# A nanobody against the strand edge of CdiI-2

The nanobody studied here covers an exposed β-strand edge on the Burkholderia immunity protein CdiI-2, together with the helices and loops beside it. This surface offers backbone groups for hydrogen bonding, hydrophobic side chains and a few charges at its rim. All structures and binding outcomes below are computational predictions, and none has been measured.

Target sequence: MAIDLFCYLSIDRGAAESDLNKIRSNHSELFEGKFLISPVRDADFSLKEIAAEHGLVAESFFLVSLNDKNSADLIPIVSKILVDGFNGGAILILQDNEYRR

Starting nanobody: QVQLQESGGGLVQAGGSLRLSCAASGRTSILLGYGWYRQAPGKEREFVATIRLDGSTDYADSVKGRFTISRDNAKNTVYLQMNSLKPEDTAVYYCAARRALIIGGSRDTEDWDYWGQGTQVTVSS

The two are predicted to dock like this:
Amino acid sequence: MAIDLFCYLSIDRGAAESDLNKIRSNHSELFEGKFLISPVRDADFSLKEIAAEHGLVAESFFLVSLNDKNSADLIPIVSKILVDGFNGGAILILQDNEYRR
Amino acid sequence: QVQLQESGGGLVQAGGSLRLSCAASGRTSILLGYGWYRQAPGKEREFVATIRLDGSTDYADSVKGRFTISRDNAKNTVYLQMNSLKPEDTAVYYCAARRALIIGGSRDTEDWDYWGQGTQVTVSS
Repeated sequence: MAIDLFCYLSIDRGAAESDLNKIRSNHSELFEGKFLISPVRDADFSLKEIAAEHGLVAESFFLVSLNDKNSADLIPIVSKILVDGFNGGAILILQDNEYRR
Repeated sequence: QVQLQESGGGLVQAGGSLRLSCAASGRTSILLGYGWYRQAPGKEREFVATIRLDGSTDYADSVKGRFTISRDNAKNTVYLQMNSLKPEDTAVYYCAARRALIIGGSRDTEDWDYWGQGTQVTVSS
């Protein structure tokens, strides 16, 4: 089963990319093979609607994908790292075992 | 930063009611939810109630039917209406808020990023 973290942020794409680059550098052991991080995107209408169902006005979005199946037990740790690394705004993480976005 | 300030605590007789308020100030636009916790002397802090921005709520079993959490979005204020109070409800009540929400997966723990200083509620018999 593919596991993705759908990450919605209240900060804009540029700020999100800057913070994400720091996260990659500080946690290279996770993001150089175990988990893949997509480019940060501006949140389009569909992404904004999904985030709004949970109370977040999303400005940006990115995806974190499990790349090494043996690292699935690290997903809670990765989620915590992401939350801590984006301390300038709100973050919503949807773990999609049934849908991919 | 976000700051939380509780008010409305006090002394009340068993069977009575109190309404606690929690005013949020600062960068409140980043908050995704609020909660109330309480701590009696010699005990660990325990969950009381939470409200999310979509209006959904959850309560500890010990307060269901007696306590109601609500919020006023325009005032950035959260309330805890406490009815049918018992001596066992005596505690310092803390407001909490979070800027992160993780949904799905196994037993993800929601982190509370901001805490108030607390307000004392004392229920006499």

Residues are numbered sequentially along each chain, without an antibody numbering scheme. In the starting model, the binder's third complementarity-determining loop (CDR3) pairs with target strand Ile91 to Gln95 through the backbones of Arg99, Leu101 and Ile103. The binder's CDR1 lies against target Gly88 to Ala90 and Leu56, while CDR2 sits near target Glu53 to Gly55. Each mutant is made from, and compared with, the best design so far.

## 1. Positions 101 and 103

Together, p.Leu101Ile and p.Ile103Tyr are predicted to be strongly damaging. Both original CDR3 residues hydrogen-bond to the target strand, with Leu101 resting on target Leu92 and Ile103 on His54 and Leu94. The mutant has no reliable bound model. Altered branching or the added ring could disturb the pairing, but their effects cannot be separated.

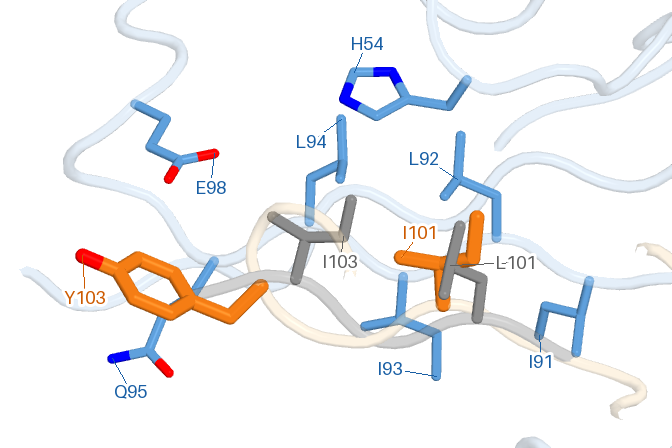
Binder p.Leu101Ile and p.Ile103Tyr near target His54 and Ile91 to Gln95, with old side chains gray, new ones orange and target residues blue. These views use one predicted model apiece and draw its polar contacts as dashes; only those that persist from model to model count as bonds in the text.

## 2. Position 99

Severe damage is predicted for p.Arg99Thr. The CDR3 arginine hydrogen-bonds to the backbone of target Val83, Phe86 and Gly89 and lies against Asn87. With threonine, the nanobody cannot be placed confidently. The shorter side chain probably cannot span those backbone groups.

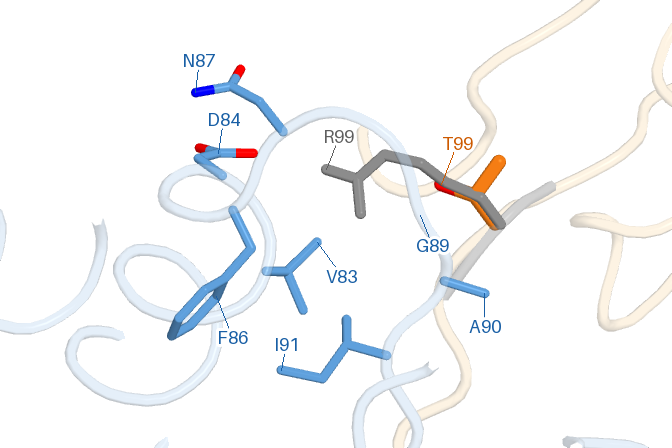
Binder p.Arg99Thr beside target Val83, Phe86, Asn87 and Gly89.

## 3. Position 53

The CDR2 mutation p.Leu53Gly is predicted to be advantageous. Leucine sits against target Gly55, whereas glycine only grazes His54 and Gly55. Removing the side chain may relieve crowding or let the loop bend more comfortably. This mutant becomes the best design so far.

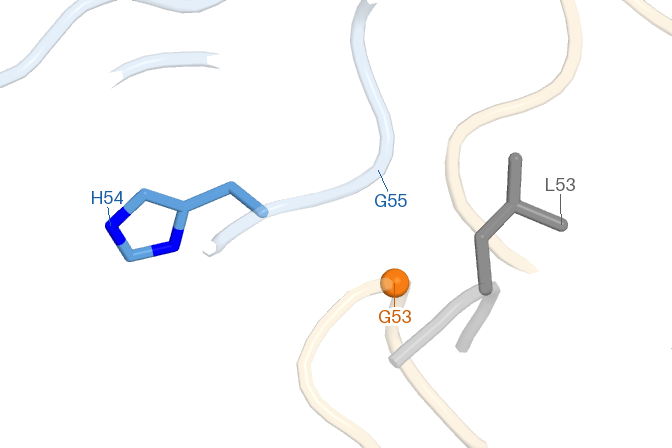
Binder p.Leu53Gly opposite target His54 and Gly55.

## 4. Position 104

In CDR3, p.Gly104His is predicted to be damaging. Glycine makes only faint contact with target Gln95 and Asn97, while histidine settles against Gln95. That added contact does not explain the loss, though the loop may need glycine's flexibility. Gly104 stays.

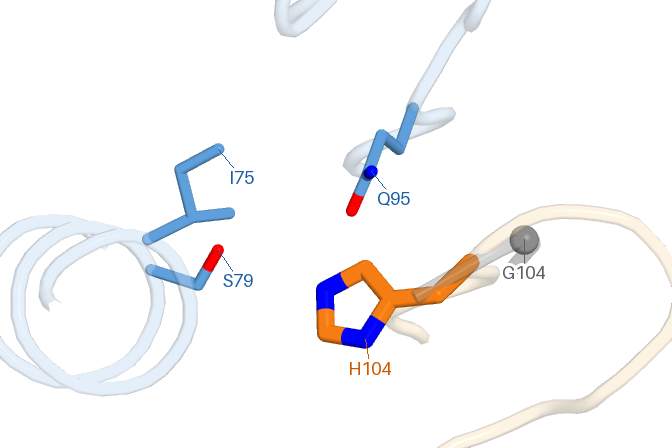
Binder p.Gly104His with target Ile75, Ser79 and Gln95.

## 5. Positions 99 and 105

Combining p.Arg99Pro with p.Gly105Tyr is predicted to be highly damaging, and no dependable complex emerges. Proline lacks both arginine's long side chain and a backbone NH for strand pairing at target Ile91. Tyrosine adds bulk where CDR3 previously just brushed target Gln95, so either mutation could contribute.

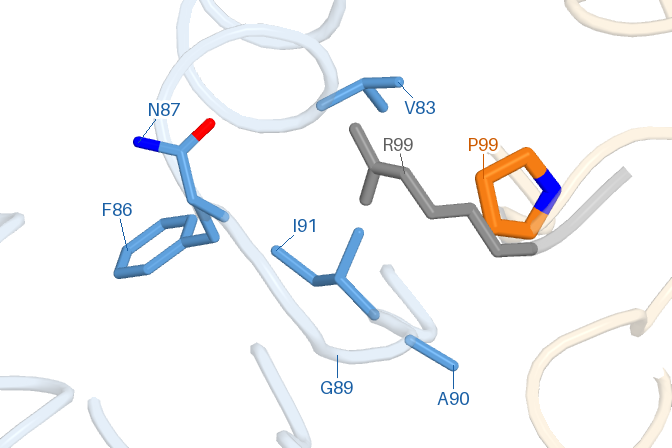
Binder p.Arg99Pro near target Val83, Phe86, Gly89 and Ile91.

## 6. Positions 52 and 54

The pair p.Arg52Asp and p.Asp54Ser is predicted to be advantageous. The contacts at these CDR2 sites do not show why: position 52 has no stable target contact before or after, and position 54 still skims target Glu53 and His54. Removing a negative charge near Glu53 might help, but neither mutation is tested alone. Both join Gly53 in the best design so far.

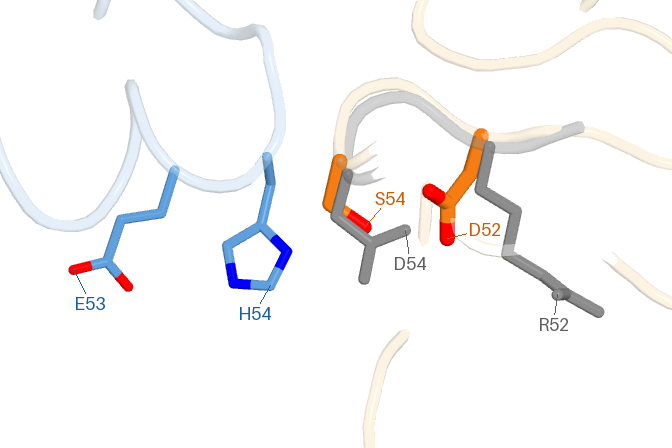
Binder p.Arg52Asp and p.Asp54Ser with target Glu53 and His54.

## 7. Positions 54 and 103

A mutant carrying p.Ser54Asp and p.Ile103Phe is predicted to be strongly damaging. The restored aspartate stays marginally in touch with target Glu53 and His54. Phenylalanine adds packing with target Leu5, Ile75 and Gln95 but loses the backbone hydrogen bond to Gln95, and binder Leu32 leaves target Leu92. The extra packing may come at the expense of strand alignment.

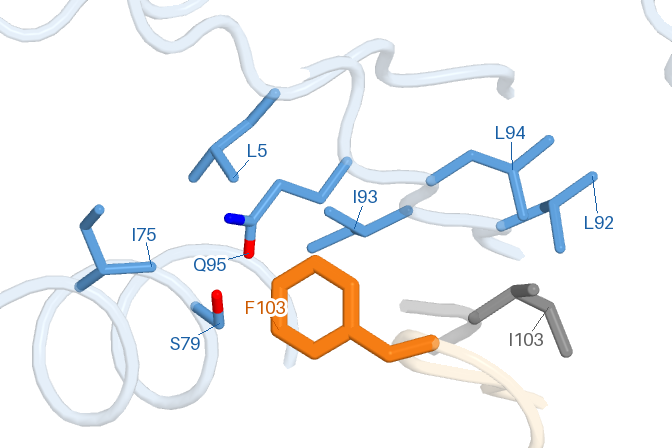
Binder p.Ile103Phe among target Leu5, Ile75, Leu94 and Gln95.

## 8. Positions 30 and 101

The prediction for p.Ile30Tyr with p.Leu101Phe is severely damaging. Ile30 in CDR1 normally rests on target Gly89, and Leu101 on target Leu92. With both rings present, the binding arrangement is uncertain. One or both sites may lack room for an aromatic side chain.

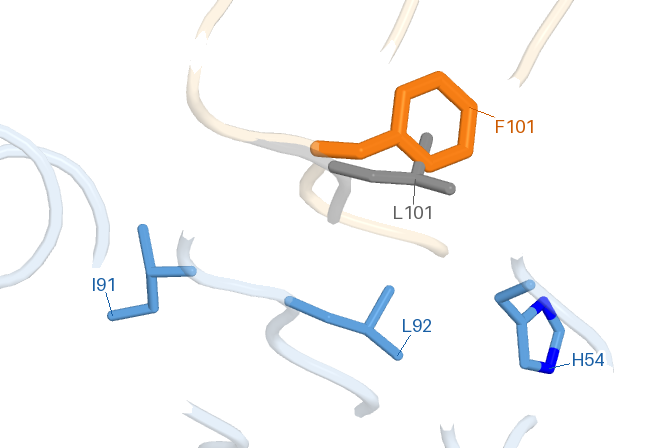
Binder p.Leu101Phe beside target His54, Ile91 and Leu92.

## 9. Position 100

On its own, p.Ala100Gly is predicted to be highly damaging. The CDR3 alanine fits against target Val83, whereas glycine scarcely reaches Val83 or Ile91. Binder Ile102 gains contact with target Ser79 and Val83 without making up the loss. Alanine probably both fills a small space and steadies the paired backbone.

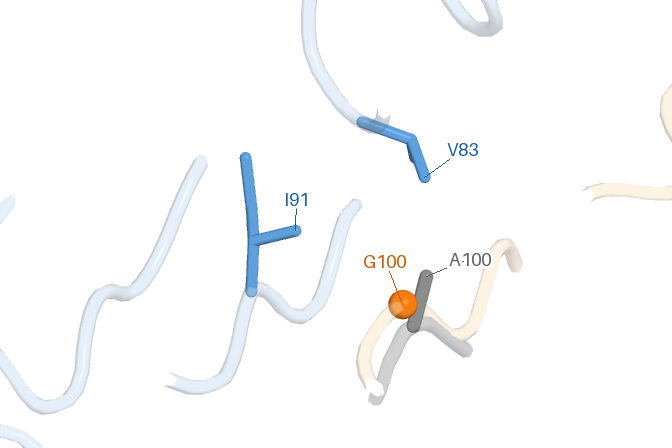
Binder p.Ala100Gly next to target Val83 and Ile91.

## 10. Positions 100 and 102

Introducing p.Ala100Tyr and p.Ile102Asp is predicted to be strongly damaging. The original CDR3 residues make hydrophobic contacts with target Val83 and Ile93, respectively, and the mutant yields no trustworthy bound structure. Tyrosine may be too large, and aspartate may be costly to bury against a nonpolar surface.

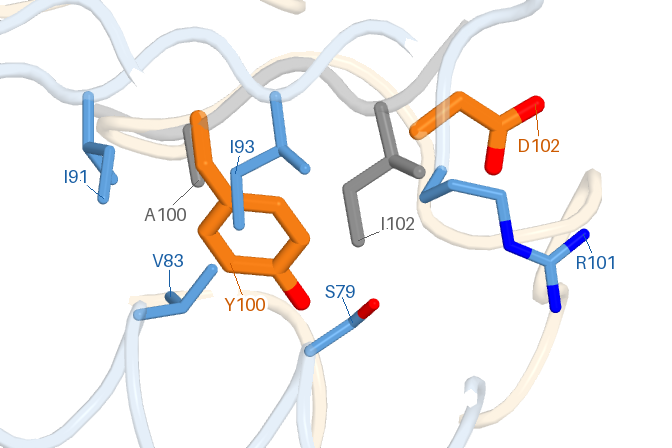
Binder p.Ala100Tyr and p.Ile102Asp with target Ser79, Val83, Ile91 and Ile93.

## 11. Positions 54 and 111

The combination of p.Ser54Asn and p.Asp111Ile is predicted to be damaging. Binder position 54 keeps its slight contacts. In CDR3, isoleucine lies against target Lys80 and Val83, removing both the salt bridge to Lys80 and a like-charge approach to Asp84. The bridge may be worth more than the new packing, although asparagine could share the blame.

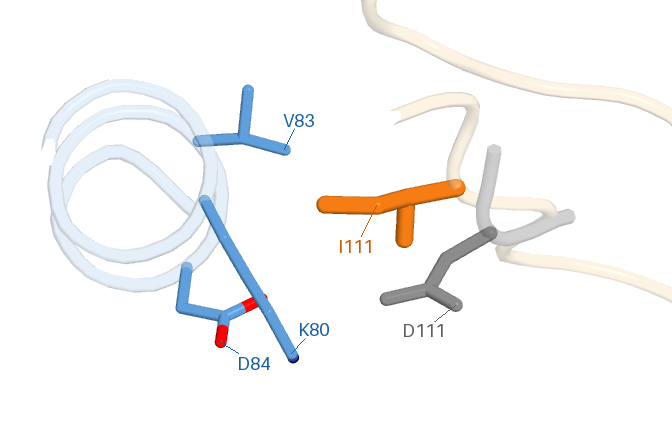
Binder p.Asp111Ile facing target Lys80, Val83 and Asp84.

## 12. Positions 30 and 103

Heavy damage is predicted when p.Ile30Ser accompanies p.Ile103Phe. Serine preserves contact with target Gly89, while phenylalanine again reaches Leu5 and Ile75 and forfeits the Gln95 backbone bond. Binder Arg27, Leu32 and Arg99 also lose contacts with target Gly88, Leu92 and Asn87, respectively, suggesting a shift across the interface.

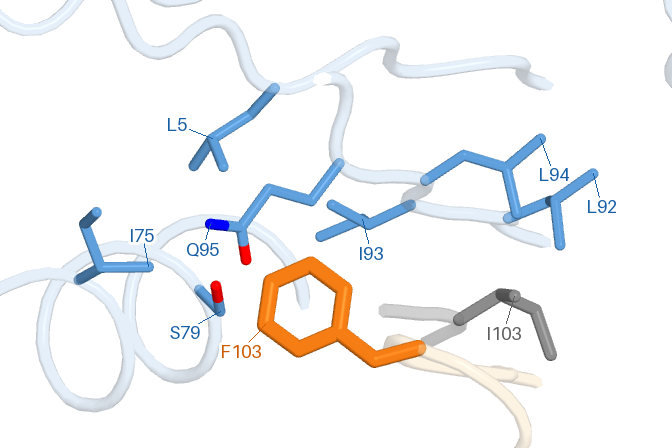
Binder p.Ile103Phe with target Leu5, Ile75 and Leu92 to Gln95.

## 13. Positions 53 and 101

Pairing p.Gly53Leu with p.Leu101Val is predicted to be severely damaging, leaving no confidently modelled complex. Leucine restores the bulk near target Gly55 that mutant 3 removed. Valine, shorter than leucine and branched nearer the backbone, may also fit target Leu92 poorly.

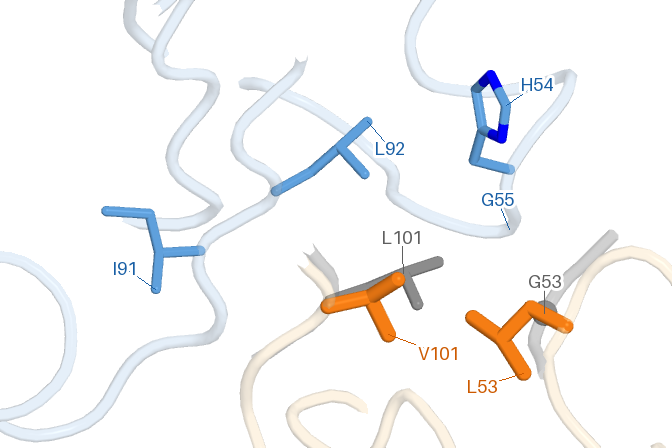
Binder p.Gly53Leu and p.Leu101Val near target His54, Gly55, Ile91 and Leu92.

## 14. Positions 103 and 111

The mutations p.Ile103Leu and p.Asp111Glu are jointly predicted to be strongly damaging. Leucine retains the backbone bonds to target Ile93 and Gln95 and the packing with Leu94, and adds contact with His54. Glutamate keeps the salt bridge to target Lys80 and remains near Asp84. These contacts do not explain the result, a reminder that conservative substitutions can still be costly.

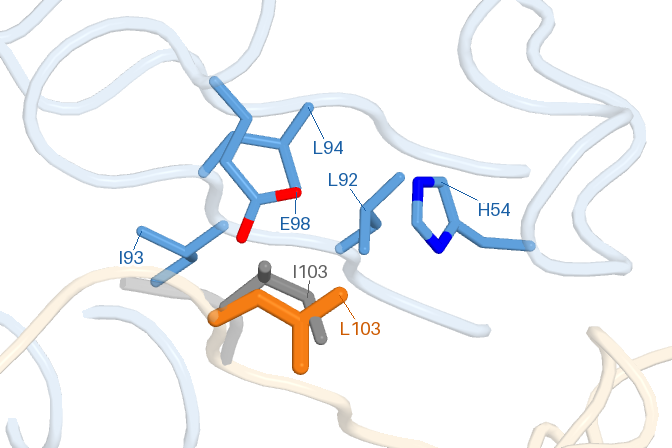
Binder p.Ile103Leu beside target His54, Ile93 and Leu94.

## 15. Position 103

By itself, p.Ile103Trp is predicted to be highly damaging. Tryptophan holds on to target Ile93 and Leu94 but loses the Gln95 backbone bond. The binder also gives up its salt bridge to target Lys80, Leu32's contact with Leu92 and Arg99's with Asn87. As a single mutation, this is the clearest sign that a large ring here may displace the binder.

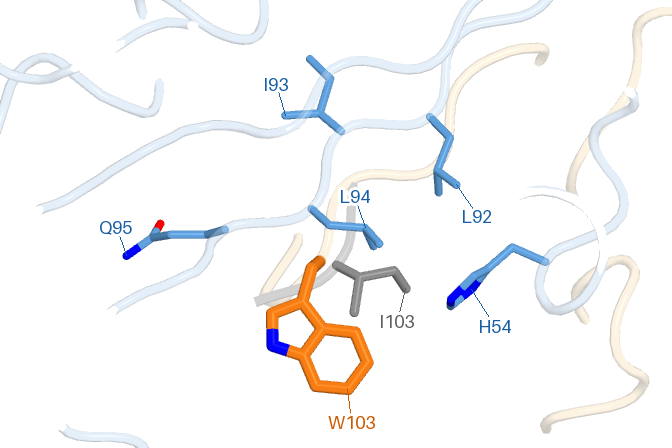
Binder p.Ile103Trp with target His54 and Leu92 to Gln95.

## 16. Position 53

For p.Gly53Phe, the predicted effect is strongly damaging. The ring presses against target His54 and Gly55, which glycine hardly meets, while binder Leu32 loses target Leu92. Bulk in CDR2 may push the neighbouring CDR1 out of position.

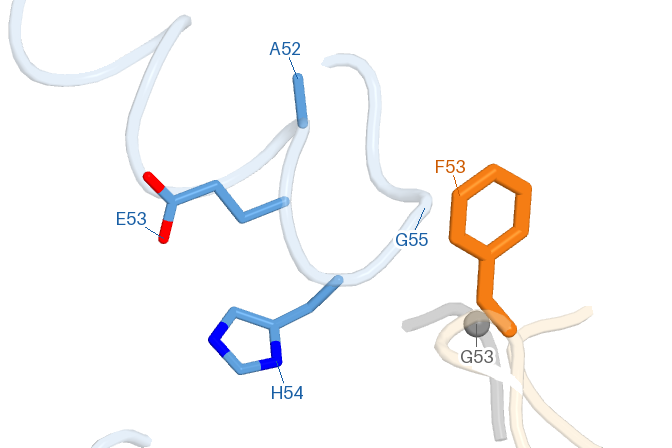
Binder p.Gly53Phe opposite target Ala52 to Gly55.

## 17. Position 53

The mutation p.Gly53Thr is predicted to be damaging. Threonine replaces glycine's glancing contacts with a hydrogen bond to the backbone of target His54. That bond apparently fails to repay the added bulk or lost flexibility, although the penalty is smaller than with phenylalanine.

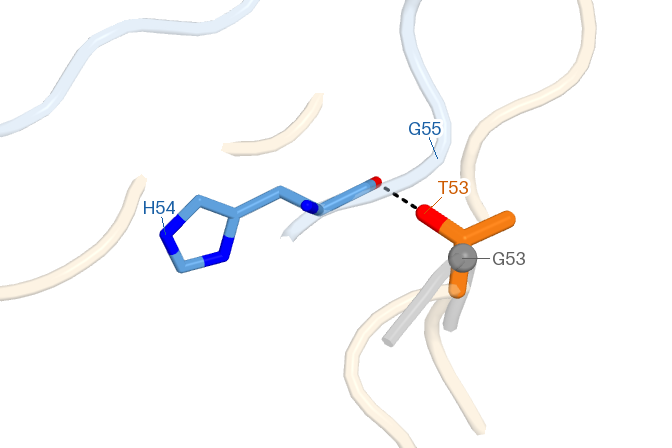
Binder p.Gly53Thr beside target His54 and Gly55.

## 18. Positions 53 and 54

Restoring two starting residues through p.Gly53Leu and p.Ser54Asp is predicted to be severely damaging. Leucine again meets target Gly55, and aspartate lies at the fringe of Glu53 and His54. Binder Thr109 gains contact with target Lys80, while Arg99 loses Asn87. Renewed crowding and charge repulsion would both fit the earlier CDR2 results.

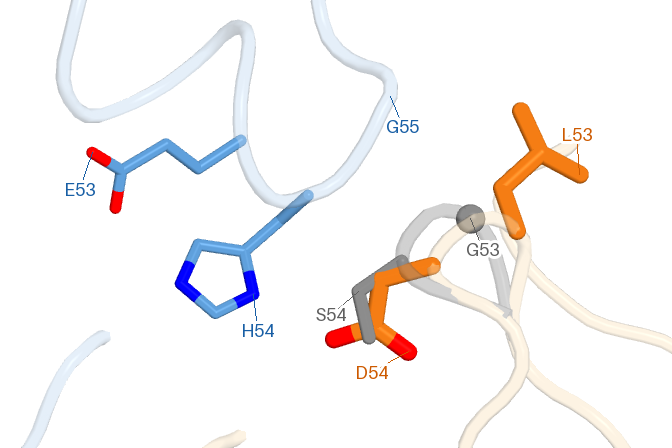
Binder p.Gly53Leu and p.Ser54Asp near target Glu53, His54 and Gly55.

## 19. Position 99

Reversing a charge with p.Arg99Glu is predicted to be strongly damaging, and no convincing bound arrangement remains. Glutamate's carboxylate cannot donate hydrogen bonds to the backbone carbonyls of target Val83, Phe86 and Gly89. As with threonine and proline, losing arginine's far-reaching donors is a plausible cause.

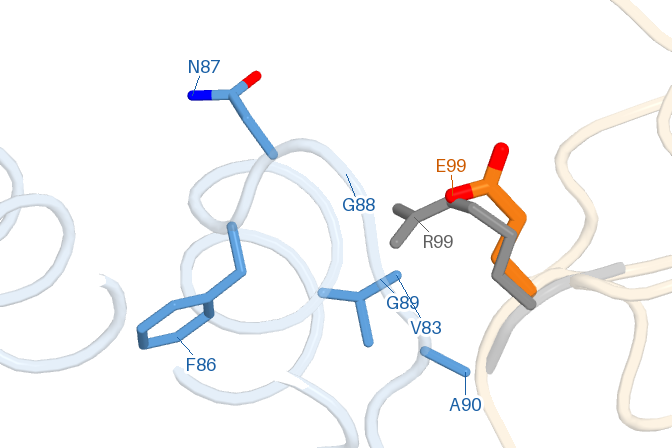
Binder p.Arg99Glu among target Val83 and Phe86 to Ala90.

## The resulting design and what this target wants

The overall best is mutant 6, which carries p.Arg52Asp, p.Leu53Gly and p.Asp54Ser. Together, these mutations are predicted to be strongly advantageous over the start, and the interface is modelled with confidence. All three lie in CDR2, leaving the CDR1 and CDR3 sequences intact.

Final nanobody: QVQLQESGGGLVQAGGSLRLSCAASGRTSILLGYGWYRQAPGKEREFVATIDGSGSTDYADSVKGRFTISRDNAKNTVYLQMNSLKPEDTAVYYCAARRALIIGGSRDTEDWDYWGQGTQVTVSS

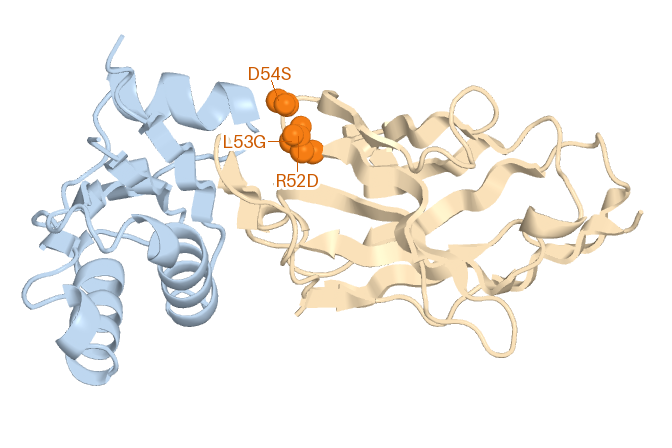
The final complex, with the target pale blue, the binder pale orange and the side chains changed from the start as orange spheres.

The predictions favor a CDR3 that pairs its backbone with target Ile91, Ile93 and Gln95. On the binder, they favor arginine at 99 to reach several target backbone groups, small alanine at 100 against target Val83, isoleucine at 103 against Leu94, and glycine at 104. They also support keeping hydrophobic Leu101 and Ile102, plus Asp111 opposite target Lys80, though these are changed only in double mutants. In CDR1, Arg27, Ile30 and Leu32 supply further modelled contacts whose individual value is untested.

At the rim, the predictions favor a CDR2 that makes little contact, with glycine at 53 flanked by Asp52 and Ser54. They disfavor added bulk at binder position 53, aromatic rings in the strand-pairing segment and replacement of Arg99. Extra packing or a new hydrogen bond often accompanies a poorer prediction here, so any new contact should be weighed against what the rest of the interface gives up.